The target is a Rieske domain-containing protein from Archaea, and the sequence used may be just one domain of it. Rieske domains typically carry an iron-sulfur cluster used in electron transfer.

Target sequence: MPDEYVRVASTSEIPADKMKAVQYKSQQICLANIKGKFCAIKNTCTHLGGPLAQGKLEDHIVECPWHGSRFDLTTGEVRRGPAQTPEPVYEVKVEGTSILIRPK

The starting design is a 75-residue minibinder: QPPSLLQIVNQMLFEALKSGDPDRAIEVAETVWEKHRSKEALRALLDMVEYGPTGMKKEFVEKVRKYIRKLLREN

Here is the predicted structure of the unmutated complex.
């Protein structure tokens, strides 16, 4: 089945340089506003399941609040362990004030 | 698939840290040590104190960190 875009938030819910956990079907997604550009990756840290959206955001890098793994929000790539597996990335589309996402 | 025991105990400590209750966080660390006798688990919990919820009071963070390091040192 083709992946559909799902509206997950309004742009006003996520100010610049902030992030929020949102829901894509049964998956929690870390949705970040990086200087006006929205990026989205799976919210579950690949190390041991820490909630990325409750961690720290610095530029386009999110740091997991459990053990300090770092992920690139634009590519899902691990920038610093202990995580070793990239996060799935979601495509983001903004229509007016609506933020829509789907798996990349 | 149910979460692993390690995932469960990390979640418990994270919730205790978010509550701002250092005695509860210490109790979680004690329980983890008593049940698992794993220095690796204690070191993972220590990392969570370093990277956990922002805005925690300095004396709270230091109390929890000191206790976990004591457990590591004595065992």

The site is mostly loop: the target's L48, P51, P65, W66, H67 and R80, plus Q54 in a helix and G68 in a strand. The binder meets it mainly with helix 1 (including N10, Q11 and F14) and helix 3 (including A44, M48 and Y51). All structures and outcomes here are computed, so however plausible they look, none has been measured. Each candidate is compared with the baseline, meaning the best design up to that point, and mutations always refer to the binder.

The first candidate is Q11K, at a helix 1 glutamine that rests against the target's W66. It comes out ahead in the prediction and becomes the baseline. K11 still lies against W66, while the binder's D47 loses contact with the target's H67. Lysine's long chain and positive tip may suit a tryptophan ring better than an amide does.

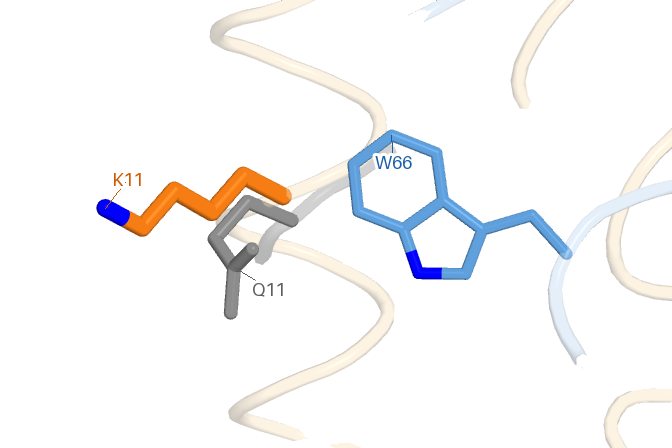
Q11K beside the target's W66, with the old side chain in gray, the new one in orange and target residues in blue. Only one of the repeated predictions is pictured each time, with dashes for its possible hydrogen bonds; the text counts only contacts that most of the models share.

Y51K replaces a helix 3 tyrosine that lies against the target's H67 and G68 and hydrogen bonds to its R80. This candidate ranks lower. K51 keeps only the H67 contact, so a thin, flexible chain probably covers this surface less well than the ring does.

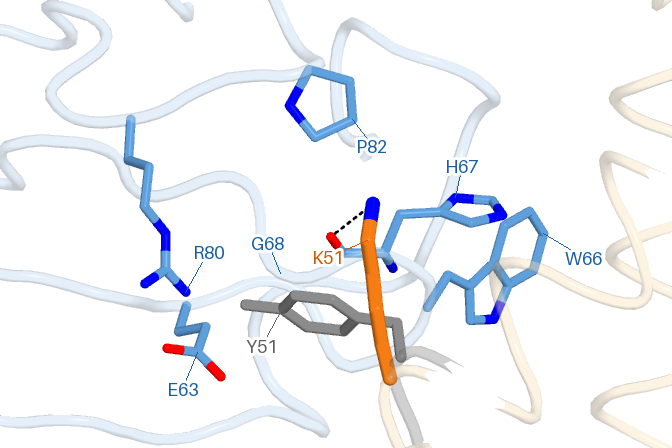
Y51K with the target's E63, W66, H67, G68, R80 and P82.

Next, L6R and F14A are made together in helix 1. L6 touches the target's L48, and F14 nestles among its P51, Q54, P65 and W66. Predicted binding is greatly reduced, and no reliable arrangement of the complex emerges. Either mutation could be responsible, since one puts a charge beside a leucine and the other removes a well-surrounded ring.

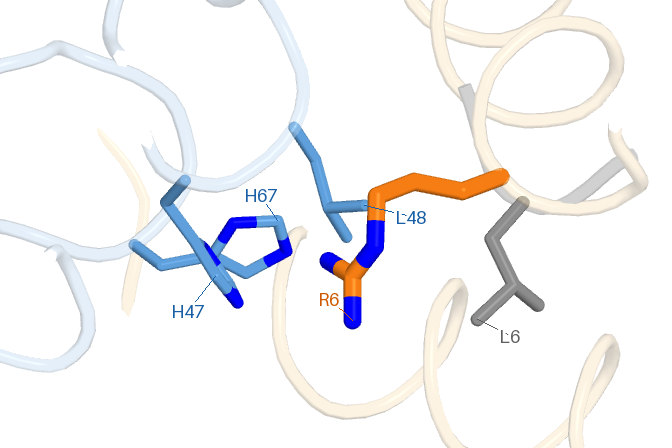
L6R, overlaid on the earlier design's pose, near the target's H47, L48 and H67.

F14V shrinks the same ring to a short branched group, and comes with A44N, at a helix 3 alanine that only grazes the target's H67. The pair falls far behind in the prediction, with no dependable docking. Valine probably cannot span the patch that phenylalanine covers, though the larger residue at 44 may also interfere.

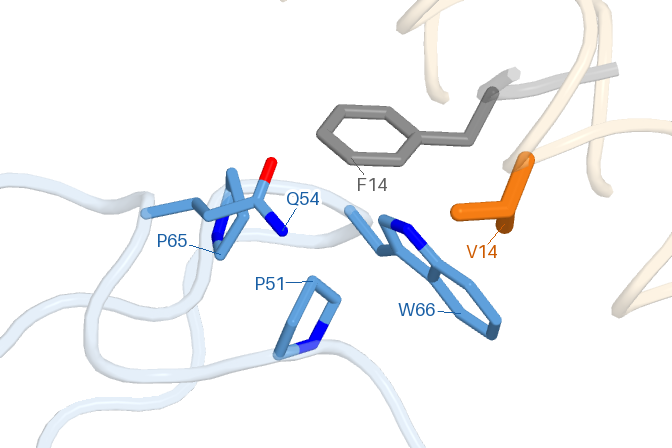
F14V, superimposed on the earlier pose, with the target's P51, Q54, P65 and W66.

Y51R puts arginine in place of the tyrosine that meets the target's H67, G68 and R80. Predicted binding is essentially unchanged, and the baseline stays. R51 keeps the H67 and G68 contacts, forms a salt bridge with the target's E63 and hydrogen bonds to the P65 backbone. However, it also sits near the target's positive K56 and R80, and F14 loses contact with the target's P51. Gains and costs may cancel, with arginine's flat end group standing in for the ring better than lysine can.

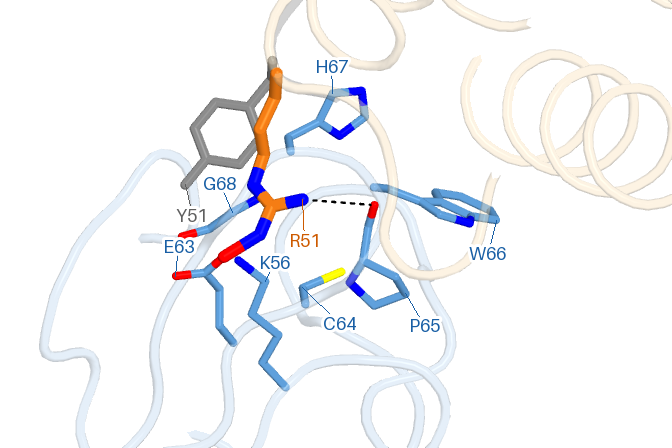
Y51R among the target's K56, E63, C64, P65, W66, H67 and G68.

The following candidate combines F14I, in the patch around the target's P65 and W66, with Y51F, which removes the hydroxyl that can bond to the target's R80. It ranks far lower, and its placement on the target is uncertain. Both residues remain hydrophobic, so greasiness alone seems insufficient, but the effects of the lost ring and the lost hydroxyl cannot be separated.

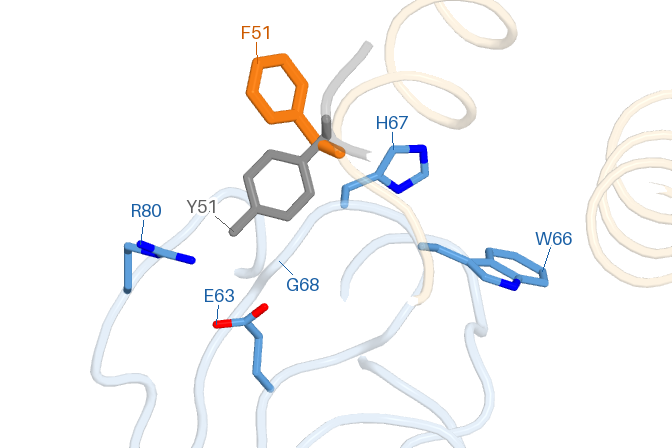
Y51F, laid over the earlier pose, near the target's E63, W66, H67, G68 and R80.

N10S shortens an asparagine that touches the target's W66 and hydrogen bonds to its H67, while K11Q restores the original glutamine beside W66. Together they are expected to reduce affinity. The binder docks differently, with S10 touching W66 but missing the H67 bond, and Q11 hydrogen bonding to W66. Both the missing bond and the reversal of an earlier gain could contribute.

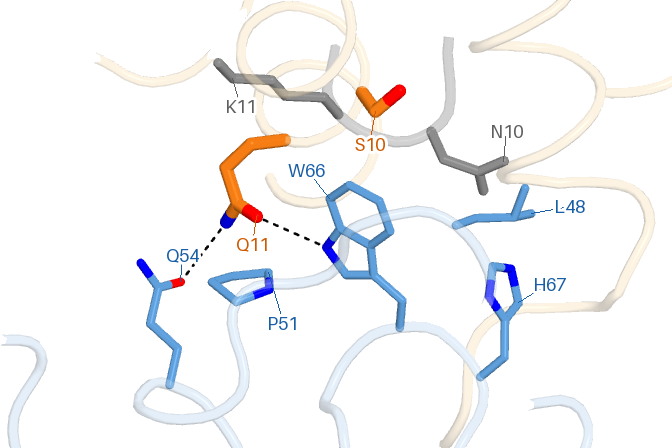
N10S and K11Q with the target's L48, P51, Q54, W66 and H67.

Y51Q offers a neutral amide where the tyrosine contacts the target's H67, G68 and R80. The candidate comes out far behind, and the prediction cannot settle on a bound position. Taken with lysine and arginine, this suggests that position 51 needs both reach and a broad, flat end, and that hydrogen bonding ability is not enough.

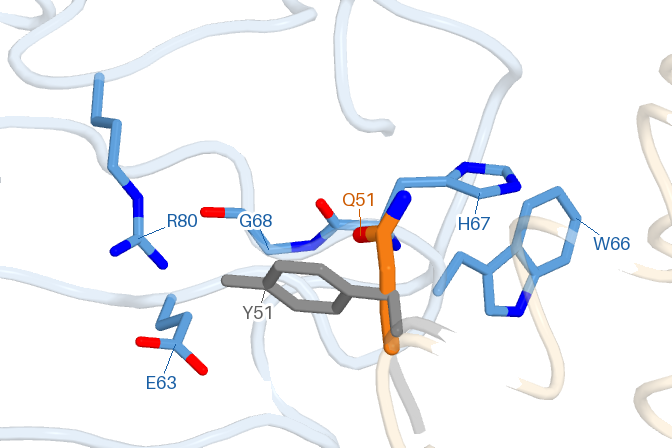
Y51Q, placed on the earlier pose, with the target's E63, W66, H67, G68 and R80.

Another candidate pairs N10S with M48E. Both original residues touch the target's W66, N10 from helix 1 and M48 from helix 3, and N10 also bonds to its H67. Predicted binding is sharply reduced, with no trustworthy complex to inspect. A carboxylate is probably a poor substitute for methionine against a tryptophan, although the serine may share the blame.

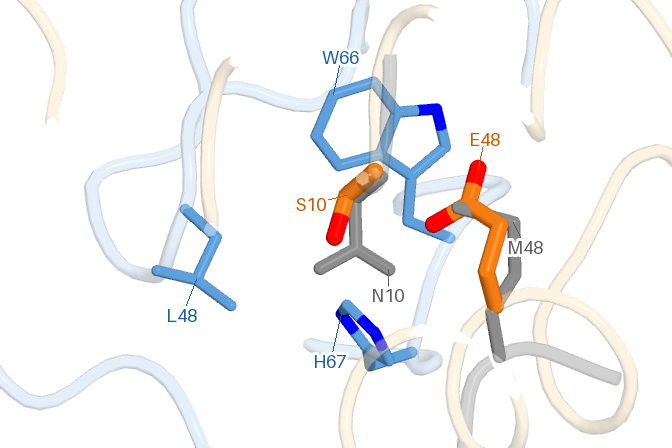
M48E and N10S, overlaid on the earlier pose, near the target's L48, W66 and H67.

F14H alone swaps the ring lying among the target's P51, Q54, P65 and W66 for a smaller, more polar one. It ranks much lower and yields no convincing binding mode. Aromatic character alone apparently does not suffice, perhaps because prolines and tryptophan favor a larger nonpolar face.

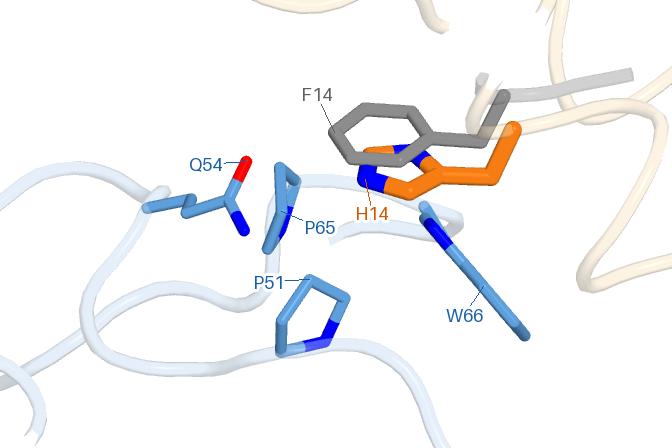
F14H, superimposed on the earlier pose, with the target's P51, Q54, P65 and W66.

N10S, at the asparagine that meets the target's W66 and H67, is now combined with L42R, at a helix 3 leucine with no stable target contact. The pair is expected to reduce affinity greatly. S10 keeps only W66, R42 makes no lasting contact, and the binder shifts. Its Y51 picks up the target's P82, and its T54 bonds to the backbone of the target's C64 and P65. Meanwhile F14 leaves the target's P51, M48 leaves W66, and Y51 leaves G68. The new contacts apparently do not replace the old ones, and L42R might act indirectly by disturbing the binder's own packing.

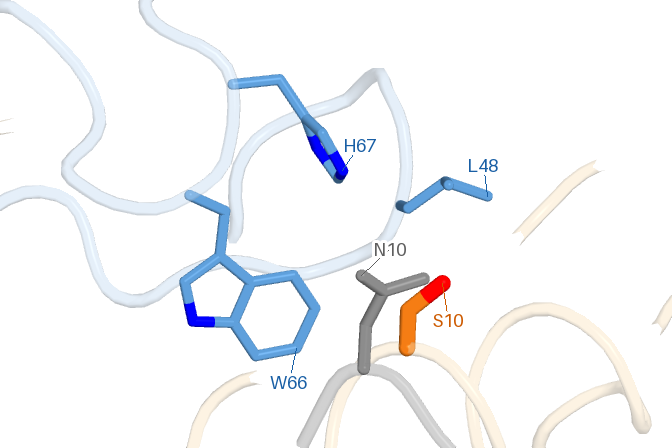
N10S beside the target's L48, W66 and H67.

F14E puts a negative charge where the phenyl ring meets the target's P51, Q54, P65 and W66. In the prediction it lands far behind, without a well-defined pose. Glutamate lacks the ring's broad surface, and this largely nonpolar patch probably offers little compensation for shielding a charge from water.

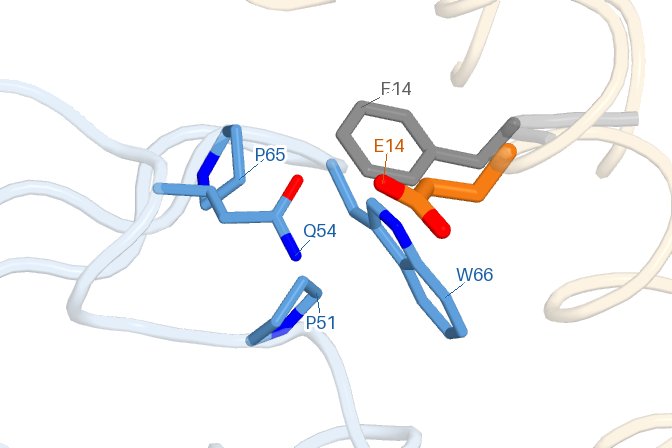
F14E, laid over the earlier pose, with the target's P51, Q54, P65 and W66.

F14W enlarges the ring in that patch, alongside Y51R at the tyrosine that contacts the target's H67, G68 and R80. Predicted binding is improved, and both mutations enter the baseline. W14 keeps the contacts with the target's P51, Q54, P65 and W66 and adds a hydrogen bond to Q54. R51 lies against H67 and G68 and bonds to the H67 backbone, though it is close to the like-charged R80. Since Y51R alone was neutral, tryptophan is the likelier source of the gain, offering a wider face plus a hydrogen bond donor.

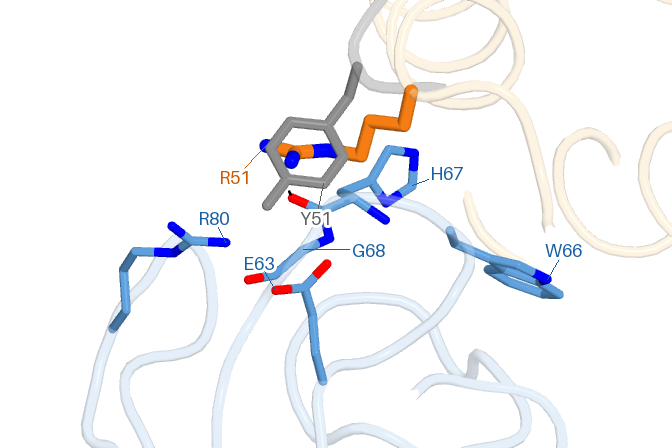
Y51R with the target's E63, W66, H67, G68 and R80.

W14A and R51N shorten both of those residues, taking the indole away from the target's P51, Q54, P65 and W66, and the arginine away from its H67 and G68. This candidate ranks far lower, and no credible docking is found. The loss fits a need for size at these positions, but cannot be divided between them.

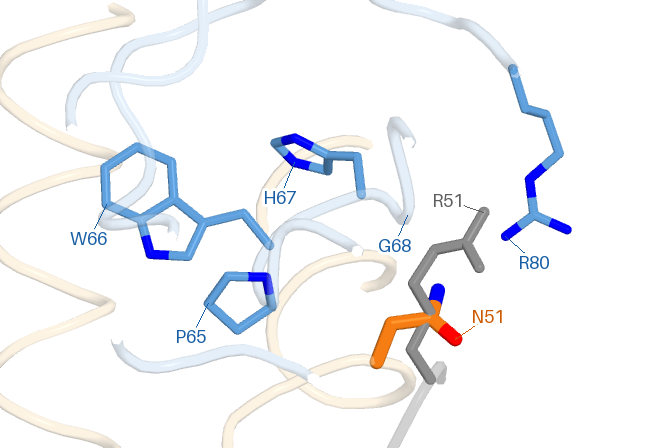
R51N, placed on the earlier pose, near the target's P65, W66, H67, G68 and R80.

W14M tries a flexible hydrophobic chain in place of the ring that covers the same patch and bonds to the target's Q54. A large reduction in affinity is expected, and the binder's position becomes unreliable. Methionine is nonpolar and fairly long, so what it lacks is probably the broad, rigid face, along with the donor for Q54.

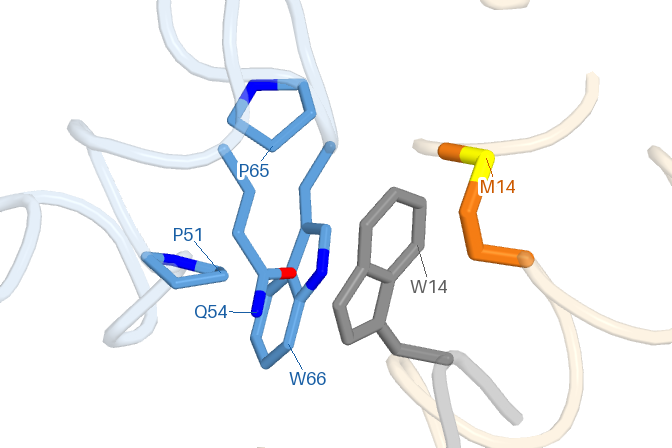
W14M with the target's P51, Q54, P65 and W66.

N10S is then made by itself, at the asparagine touching the target's W66 and bonding to its H67. It comes out behind in the prediction. S10 retains W66 but loses the hydrogen bond, presumably because serine is too short. This milder loss hints that M48E and L42R added damage of their own earlier, although the baseline has changed since.

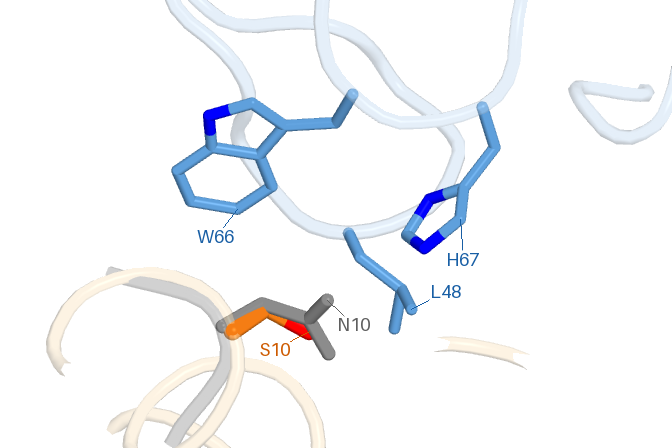
N10S near the target's L48, W66 and H67.

V9A in helix 1 comes with G52Y in the loop after helix 3, and neither residue has a steady target contact in the baseline. The candidate ranks higher, so both mutations are kept. Neither A9 nor Y52 engages the target consistently, and the contacts do not explain the gain.

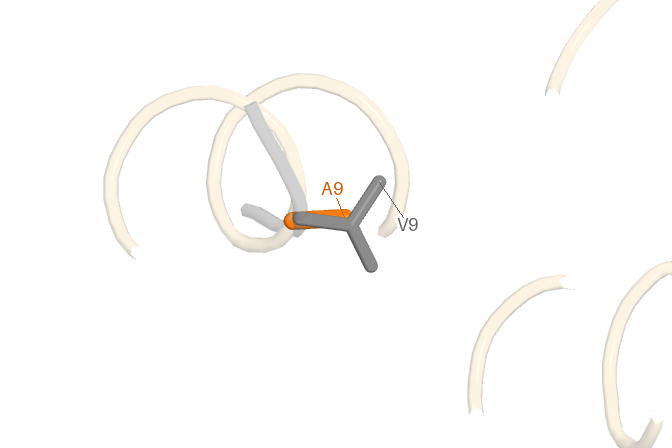
V9A, with no target residue close enough to be drawn.

K11E reverses the charge beside the target's W66, while W14R replaces the ring that touches its P51, P65 and W66 and bonds to Q54. Predicted binding is heavily reduced, and the complex has no dependable geometry. Glutamate may suit the tryptophan ring poorly, and arginine may be too polar for the proline patch, but this pair cannot tell us which matters more.

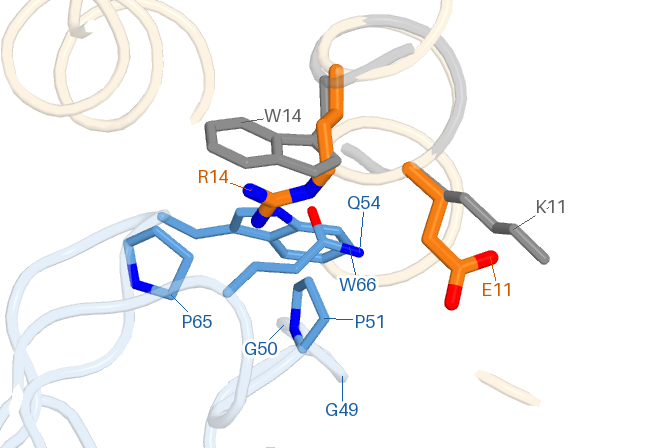
W14R and K11E, overlaid on the earlier pose, with the target's G49, G50, P51, Q54, P65 and W66.

A44S adds a hydroxyl to an alanine that touches the target's H67 and bonds to it through the backbone, while E74D shortens a helix 4 residue with no stable target contact. The pair is expected to enhance affinity and becomes the baseline. S44 keeps the backbone bond but no longer nestles against H67, D74 still has no steady partner, and the binder's L6 regains contact with the target's L48. A small adjustment in seating may be involved, but neither mutation can be credited alone.

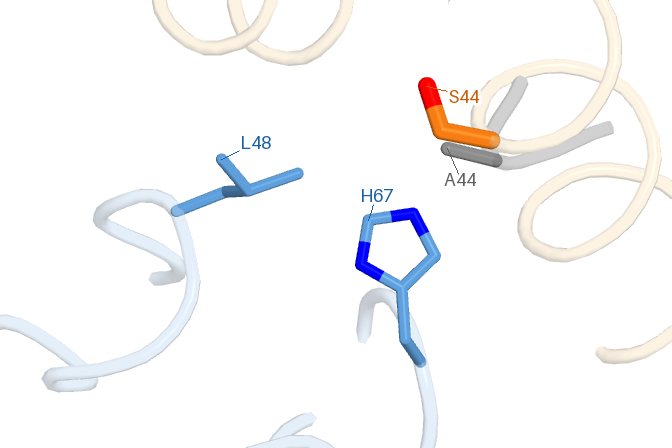
A44S beside the target's L48 and H67.

That design is the best overall, carrying V9A, Q11K, F14W, A44S, Y51R, G52Y and E74D. It ranks far higher than the start, and its interface is predicted with confidence.

Final sequence: QPPSLLQIANKMLWEALKSGDPDRAIEVAETVWEKHRSKEALRSLLDMVERYPTGMKKEFVEKVRKYIRKLLRDN

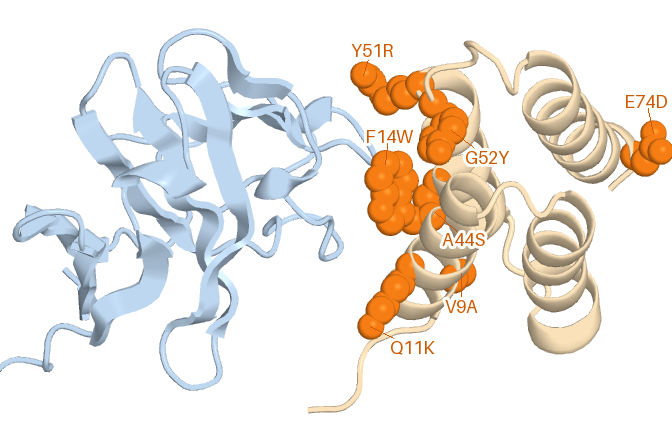
The final complex, with the target in pale blue, the binder in pale orange and side chains that differ from the start as orange spheres.

For this target, the predictions favor above all a large, mostly nonpolar aromatic ring at binder position 14, covering the target's P51, P65 and W66. Phenylalanine serves, and the best design has tryptophan, which also bonds to Q54. Histidine, glutamate and methionine each cause a large predicted loss, as do the pairs containing alanine, valine, isoleucine or arginine there.

Around the target's W66 and H67, they favor asparagine over serine at 10 for its hydrogen bond, lysine over glutamine at 11, and tyrosine or arginine at 51, where lysine and especially glutamine are best avoided. Methionine at 48 and a small residue at 44 are also worth keeping, though that evidence comes only from paired mutations, as does the caution against adding charge at 6, 42 or 48. At the edges, the best design retains L6 and Q7 against the target's L48, K18 bonded to its Q54, and D47 beside its H67.